User: A single tyrosine sits on a strand within a site made mostly of loops on a bacterial Tail Collar domain protein. I have an antibody Fv directed at that site.

The target sequence is: MDCPILGMIKLFPFSYIPYGWAACNGSIINIQSNAALYSLLGTQFGGNGSTTFGLPDLRGAELDSNTVYCIAIQGIYPQRQ

The starting Fv is: VH: EVQLVESGPGLVQPSQSLSITCTVSGFSGTIVLDHWVRQSPGKGLEWLGVINWEDLIRYNAAFISRLSITKDNSKSQVFFKMNSLQPNDTAVYYCDRTGLLGRYKSYWGQGTLVTVSA VL: DVLMTQSPLSLPVSLGDQASISCRSSQTLQDSDGVTFLEWYLQKPGQSPKLLIYKGSNRYYGVPDRFSGSGSGTDFTLKISRVEAEDLGVYYCFQSRRRNYTFGGGTKLEIK

How do they meet?

Reply: All structures and binding effects here are computed, and none is measured. I number each chain sequentially, prefixing the binder's heavy and light chains with H: and L: and leaving target residues bare.

That tyrosine, Tyr69, hydrogen-bonds to H:Asn52 and H:Glu54 in CDR-H2, a loop that also surrounds Leu63. CDR-H3 covers hydrophobic Phe45, Pro56 and Leu58, while the light chain meets Asp57, Arg59 and Gly60. Each variant is compared with the template, the best design so far.

User: H:Leu101 rests on Phe45 and Pro56, and L:Asp33 grazes Arg59. What do H:L101Q and L:D33N do?

Reply: The variant ranks about level, so the template stays. The glutamine keeps Phe45 and trades Pro56 for a hydrogen bond to Gln44, while L:Asn33 makes no lasting contact. A polar bond may offset lost packing here.

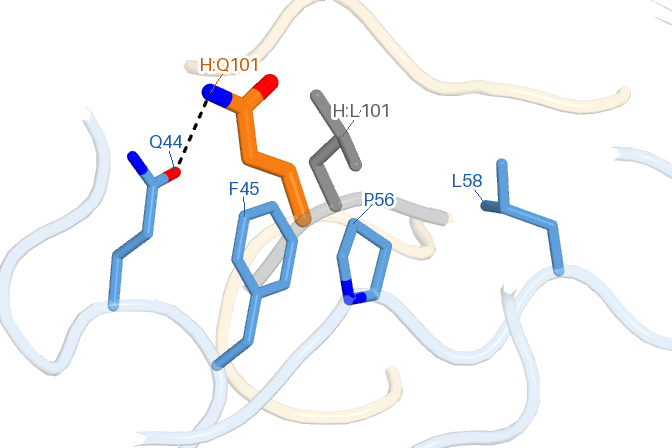
H:L101Q beside Gln44, Phe45, Pro56 and Leu58, with the old side chain gray, the new one orange and target residues blue. Dashes in these pictures mark polar contacts in a single prediction; the description keeps to bonds found in a majority of the models.

User: What about H:N52W, H:L100Q, H:L101G and L:K55F? H:Asn52 bonds to Tyr69 and the Ala61 backbone, the leucines cover the hydrophobic patch, and L:Lys55 forms a salt bridge with Asp57.

Reply: This ranks far lower, with no reliable pose to inspect. Tryptophan may crowd the asparagine's space while the other mutations remove packing and a charge pair, but their effects cannot be separated.

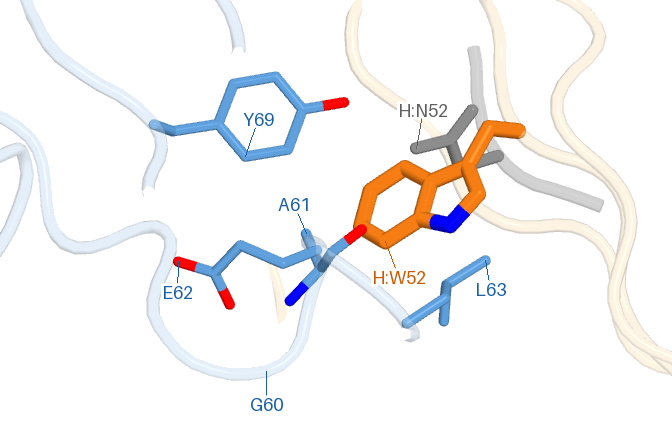
H:N52W laid onto the template's pose, near Ala61, Leu63 and Tyr69.

User: In CDR-H3, H:Gly99 has no stable contact and H:Gly102 brushes Gln44 and Phe45. How do H:G99A and H:G102P fare?

Reply: The pair is predicted to bind more tightly and becomes the template. The proline sits against Phe45, H:Leu101 now reaches Leu58 too, and the alanine stays off the target. Replacing two flexible glycines plausibly steadies the loop, though neither mutation can be credited alone.

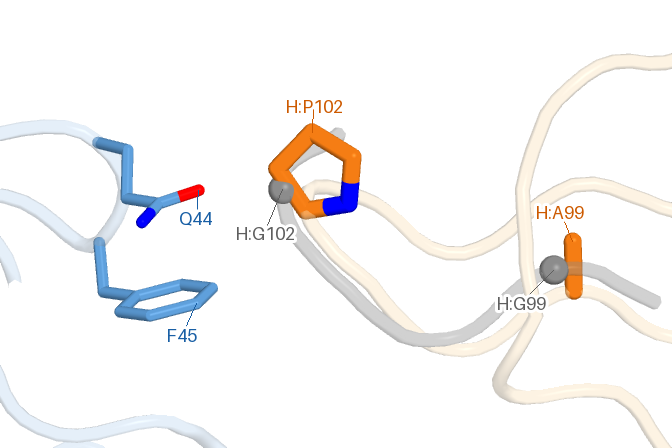
H:G102P and H:G99A with Gln44 and Phe45.

User: Take H:I31Y, H:V32T, H:I57T and L:R98Q. H:Ile31 in CDR-H1 just reaches Leu58, L:Arg98 hydrogen-bonds to Ser65, and the other two lack steady contacts.

Reply: The variant ranks higher, and all four mutations join the template. H:Tyr31 lies against Ile9 and Leu58, and H:Asn52 adds packing on Leu63, which H:Thr57 skims. H:Thr32 and L:Gln98 stay clear of the target. The Ser65 bond, a salt bridge from H:Arg58 to Asp64 and the proline's packing on Phae45 are among the losses. The tyrosine's broad ring may outweigh them by covering more hydrophobic surface, but it is not tested alone.

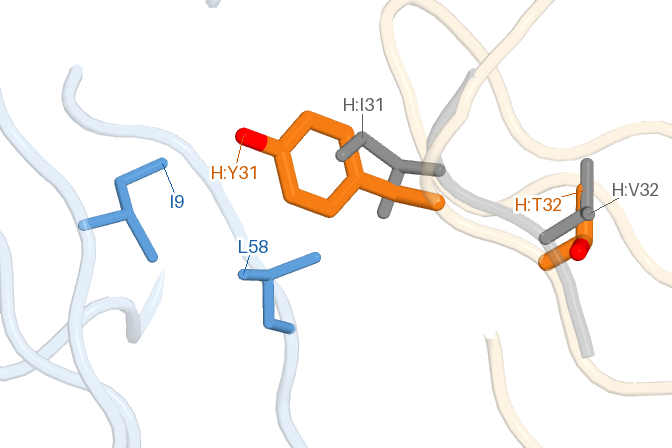
H:I31Y and H:V32T with Ile9 and Leu58.

User: H:Trp53 spans Leu58, Ala61 and Tyr69, and H:Arg58 bonds to the backbone of Glu62 and Leu63. H:Leu101 covers the hydrophobic patch, and L:Phe37 grazes Arg59 and Gly60. What follows from H:W53M, H:R58W, H:L101M and L:F37T?

Reply: Predicted binding is much weaker. H:Met53 misses Leu58, H:Trp58 touches Leu63 without the backbone bonds, L:Thr37 loses contact, and H:Asn52 lets go of Tyr69. H:Met101 adds Ile9 and L:Arg99 engages Leu63, but these gains apparently cannot replace the grip of CDR-H2.

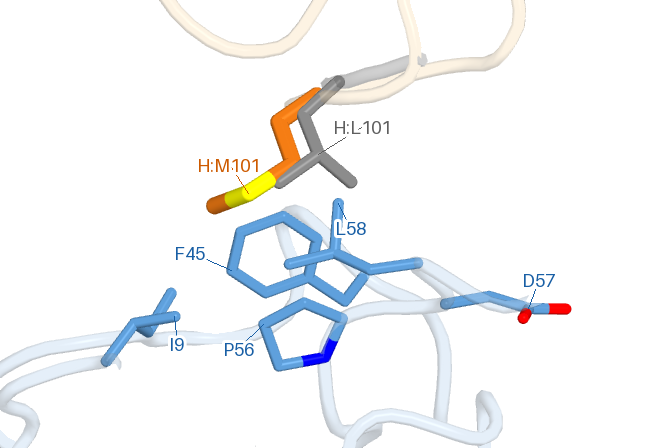
H:L101M among Ile9, Phe45, Pro56, Asp57 and Leu58.

User: And H:R58M with H:P102N, replacing that backbone-binding arginine and a proline now only brushing Gln44 and Phe45?

Reply: They rank far below the template. Methionine still leans on Leu63, but its side chain cannot donate hydrogen bonds, and H:Asn102 has no steady contact. The pose shifts: H:Tyr31 and H:Trp53 leave Leu58 and bond to the Ile9 backbone, while H:Asn52 loses Ala61. The arginine's bonds may help hold the binder in register.

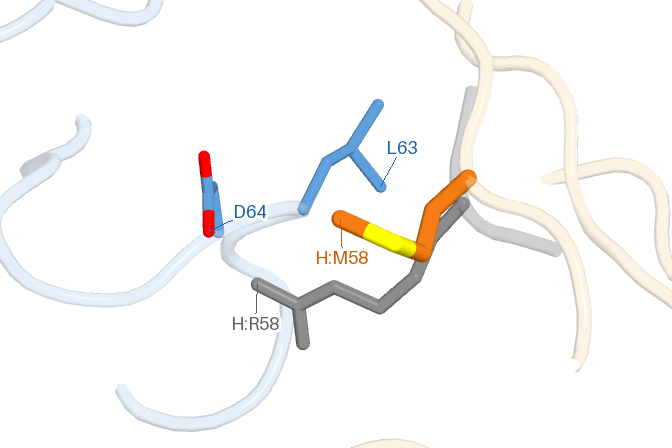
H:R58M near Leu63 and Asp64, with the template laid onto the new pose.

User: H:Val50 and H:Leu56 flank Leu63, and H:Glu54 bonds to Tyr69. Suppose H:V50Y, H:E54D and H:L56V come with H:P102S at that lightly touching proline.

Reply: That variant ranks far lower and yields no trustworthy pose. Tyrosine might crowd Leu63, while the shorter aspartate and valine might fall short of their partners.

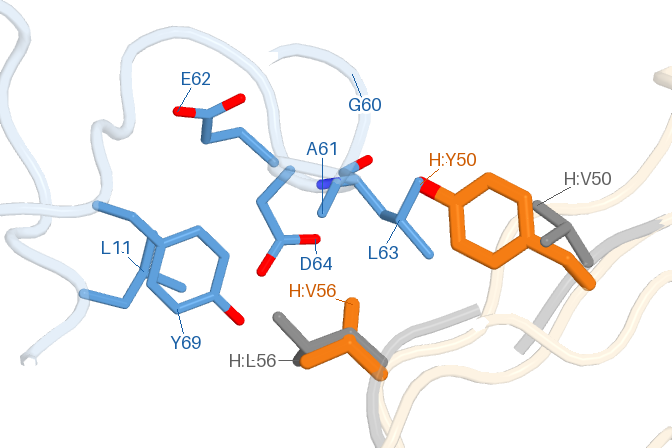
H:L56V and H:V50Y laid onto the template's pose, near Leu11, Leu63, Asp64 and Tyr69.

User: What of H:Y31E and H:P102G? The tyrosine covers Ile9 and Leu58, and the proline skims Gln44 and Phe45.

Reply: Much weaker binding is predicted. The glutamate finds no lasting contact, the glycine skims the same residues, and H:Arg58 loses its Glu62 bond. A charge probably suits those two hydrophobic side chains poorly, and glycine may also loosen CDR-H3.

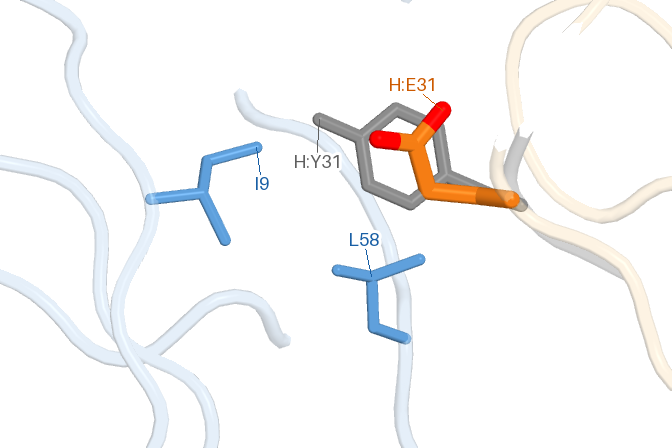
H:Y31E beside Ile9 and Leu58.

User: H:Leu56 rests on Leu63. How does H:L56F do alongside H:P102N, at the edge of Gln44 and Phe45?

Reply: It ranks lower. Phenylalanine reaches Leu11 and Asp64 as well as Leu63, and the asparagine keeps the proline's faint contacts, so the contacts do not explain the drop. Losing proline's stiffness is one possibility.

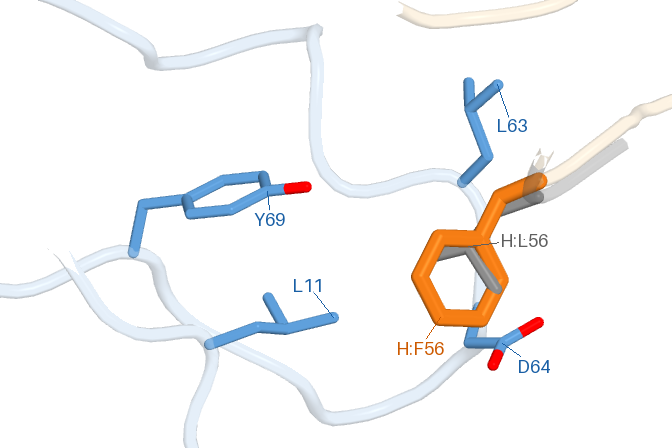
H:L56F with Leu11, Leu63, Asp64 and Tyr69.

User: Consider H:T57Y, H:L100K, H:L101Y and L:Y101F. Both leucines touch Leu58, H:Leu101 also covers Phe45 and Pro56, and H:Thr57 and L:Tyr101 graze Leu63.

Reply: The set ranks far lower. H:Lys100 only brushes Asp57 and Arg59, and H:Tyr101 keeps Phe45 and Pro56 and bonds to the Asp57 backbone, so neither covers Leu58. H:Tyr57 still grazes Leu63, L:Phe101 does not, and H:Arg58 swaps its Glu62 bond for a salt bridge with Asp64. The new polar contacts seem a poor exchange for burying Leu58.

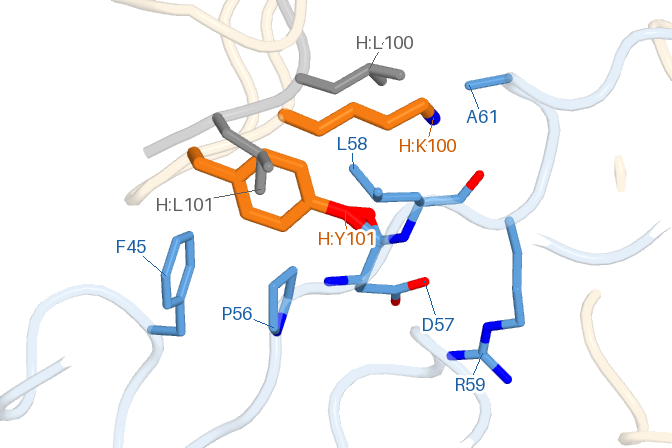
H:L101Y and H:L100K near Phe45, Pro56, Asp57, Leu58 and Arg59.

User: H:Asn52 holds Ala61, Leu63 and Tyr69, while L:Lys55 pairs with Asp57 but lies near the like-charged Arg59. What happens with H:N52Y and L:K55F?

Reply: The variant is expected to bind much more weakly, and no dependable pose emerges. As in the earlier variant carrying H:N52W, a ring may not fit. Both variants also remove the lysine, however, so the cause remains ambiguous.

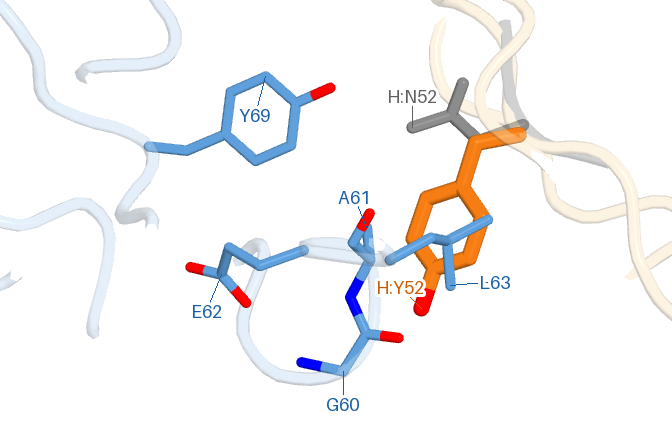
H:N52Y laid onto the template's pose, near Ala61, Leu63 and Tyr69.

User: How about H:V50T and H:L100V, where the old residues sit against Leu63 and Leu58 respectively?

Reply: These rank below the template. Both new residues keep those partners, and the valine adds Ala61. H:Pro102 and L:Phe37 gain packing too, but H:Tyr31 leaves Leu58 and H:Arg58 loses its backbone bonds. Small changes in shape and polarity may therefore unsettle neighboring contacts.

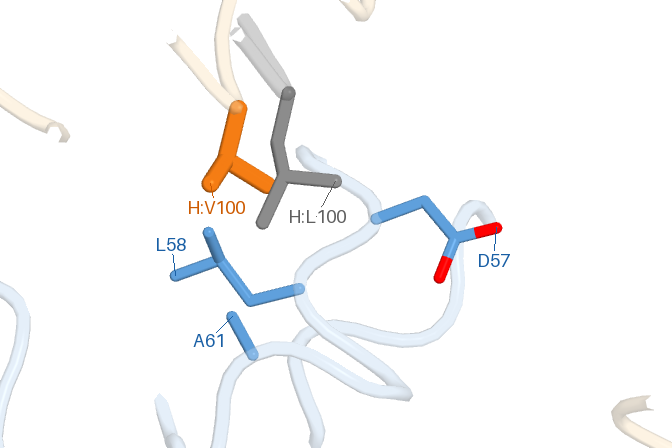
H:L100V with Asp57, Leu58 and Ala61.

User: H:Ile51 grazes Leu63, H:Trp53 spans Leu58, Ala61 and Tyr69, H:Arg58 holds the target backbone, and L:Val35 touches Arg59. Where do H:I51W, H:W53Y, H:R58V and L:V35N rank?

Reply: Far lower. H:Trp51 makes no steady contact, H:Tyr53 only skims Tyr69, and H:Val58 meets Leu63 without hydrogen bonds, while L:Asn35 keeps Arg59. Losing the broad ring of H:Trp53 and the arginine's bonds is the likely cost.

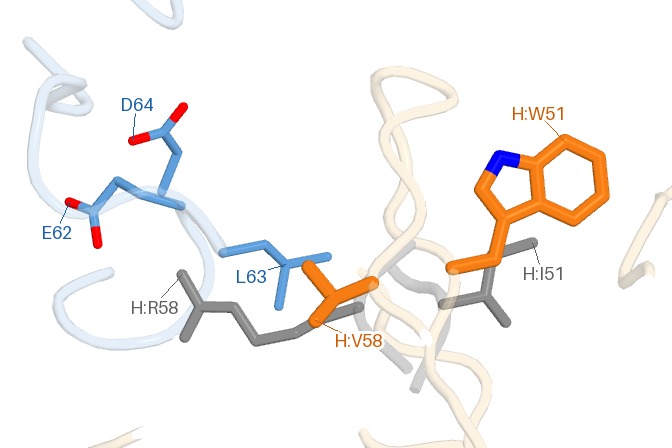
H:R58V and H:I51W beside Glu62, Leu63 and Asp64.

User: And H:L33R, H:N52G, H:T57N and H:L100D? H:Leu33 rests on Ala61, H:Asn52 bonds to Ala61 and Tyr69, H:Thr57 brushes Leu63, and H:Leu100 covers Leu58.

Reply: Modelled binding is far weaker. Glycine loses the asparagine's bonds, H:Asn57 is out of contact, and H:Tyr31 and H:Trp53 slip off Leu58. H:Arg33 lies against Ala61 and Leu63, and H:Asp100 against Leu58 and Ala61. Pressing charges onto nonpolar surface probably adds to the penalty, since they must shed water.

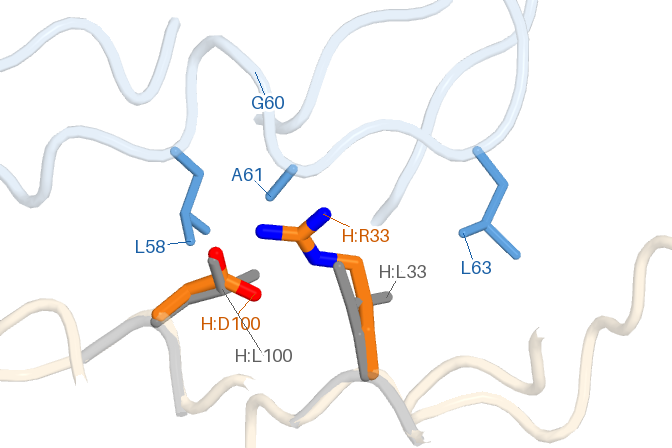
H:L33R and H:L100D near Leu58, Gly60, Ala61 and Leu63, with the template laid onto the new pose.

User: What if H:I51L and H:N52F replace the isoleucine grazing Leu63 and the asparagine linking Ala61 and Tyr69?

Reply: The pair ranks far lower. In a shifted pose, H:Phe52 meets Leu11 instead, H:Leu51 has no lasting contact, and H:Tyr31 and H:Trp53 leave Leu58. L:Lys55 is intact here, which strengthens the inference that the asparagine's small size and hydrogen bonds matter.

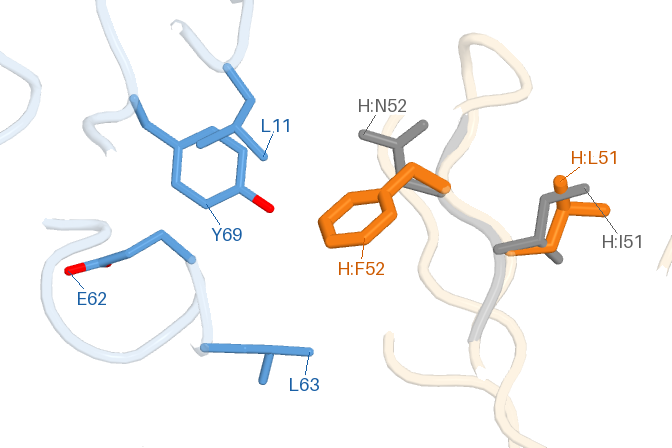
H:N52F and H:I51L near Leu11, Glu62, Leu63 and Tyr69, with the template laid onto the new pose.

User: H:Glu54 bonds to Tyr69, and H:Arg58 to the backbone of Glu62 and Leu63. What do H:E54W and H:R58I give?

Reply: They give much weaker predicted binding, with a pose too uncertain to read. Both mutations put hydrophobic side chains in place of hydrogen-bonding partners, plausibly removing the anchors that orient CDR-H2.

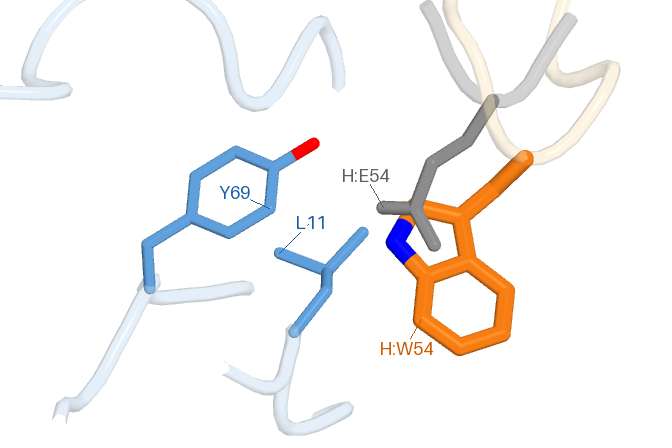
H:E54W with Leu11 and Tyr69.

User: In CDR-L1, neither L:Leu29 nor L:Thr36 steadily touches the target. How do L:L29V and L:T36N fare?

Reply: The variant ranks higher and becomes the template. Neither new residue makes a steady contact, but neighboring L:Phe37 settles onto Gly60. An indirect adjustment of the loop could be responsible, though the contacts say little more.

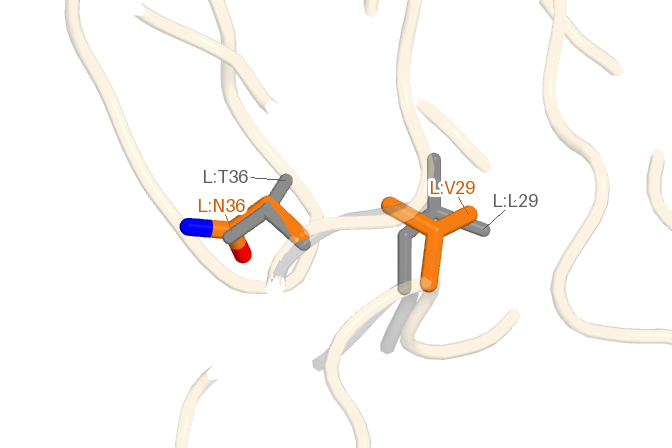
L:L29V and L:T36N, with no target residue close enough to draw.

User: Which design is best overall?

Reply: It is that template, which ranks far above the start and carries H:I31Y, H:V32T, H:I57T, H:G99A, H:G102P, L:L29V, L:T36N and L:R98Q.

Its sequence is: VH: EVQLVESGPGLVQPSQSLSITCTVSGFSGTYTLDHWVRQSPGKGLEWLGVINWEDLTRYNAAFISRLSITKDNSKSQVFFKMNSLQPNDTAVYYCDRTALLPRYKSYWGQGTLVTVSA VL: DVLMTQSPLSLPVSLGDQASISCRSSQTVQDSDGVNFLEWYLQKPGQSPKLLIYKGSNRYYGVPDRFSGSGSGTDFTLKISRVEAEDLGVYYCFQSRQRNYTFGGGTKLEIK

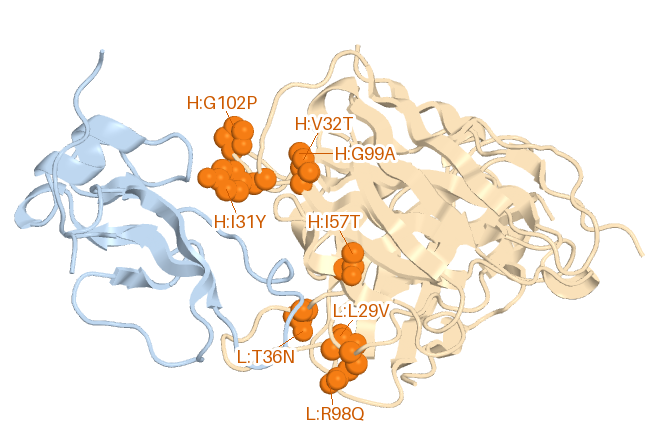
The whole final complex, with the target pale blue, the binder pale orange and side chains that differ from the start as orange spheres.

User: What does this target want from a binder?

Reply: The predictions favor well-placed hydrogen bonds surrounded by hydrophobic packing, although the mutations come in groups, so each position's role is inferred. In CDR-H2, they favor small, polar H:Asn52 for the Ala61 backbone and Tyr69, H:Glu54 for Tyr69, and the long donor H:Arg58 for the backbone of Glu62 and Leu63. Aliphatic H:Val50 and H:Leu56 flank Leu63, and H:Leu33 covers Ala61.

The surface formed by Ile9, Phe45, Pro56 and Leu58 suits aromatic H:Tyr31 and H:Trp53, together with H:Leu100 and H:Leu101 on a loop probably stiffened by H:Ala99 and H:Pro102. On the light chain, L:Lys55 and L:Asp33 complement the charges of Asp57 and Arg59, while L:Val35 and L:Phe37 lie against Arg59.

The predictions disfavor rings or glycine in place of H:Asn52, hydrophobic replacements for H:Arg58, and charges facing Leu58. Extra contacts elsewhere do not appear to make up for losing those backbone bonds or uncovering that leucine.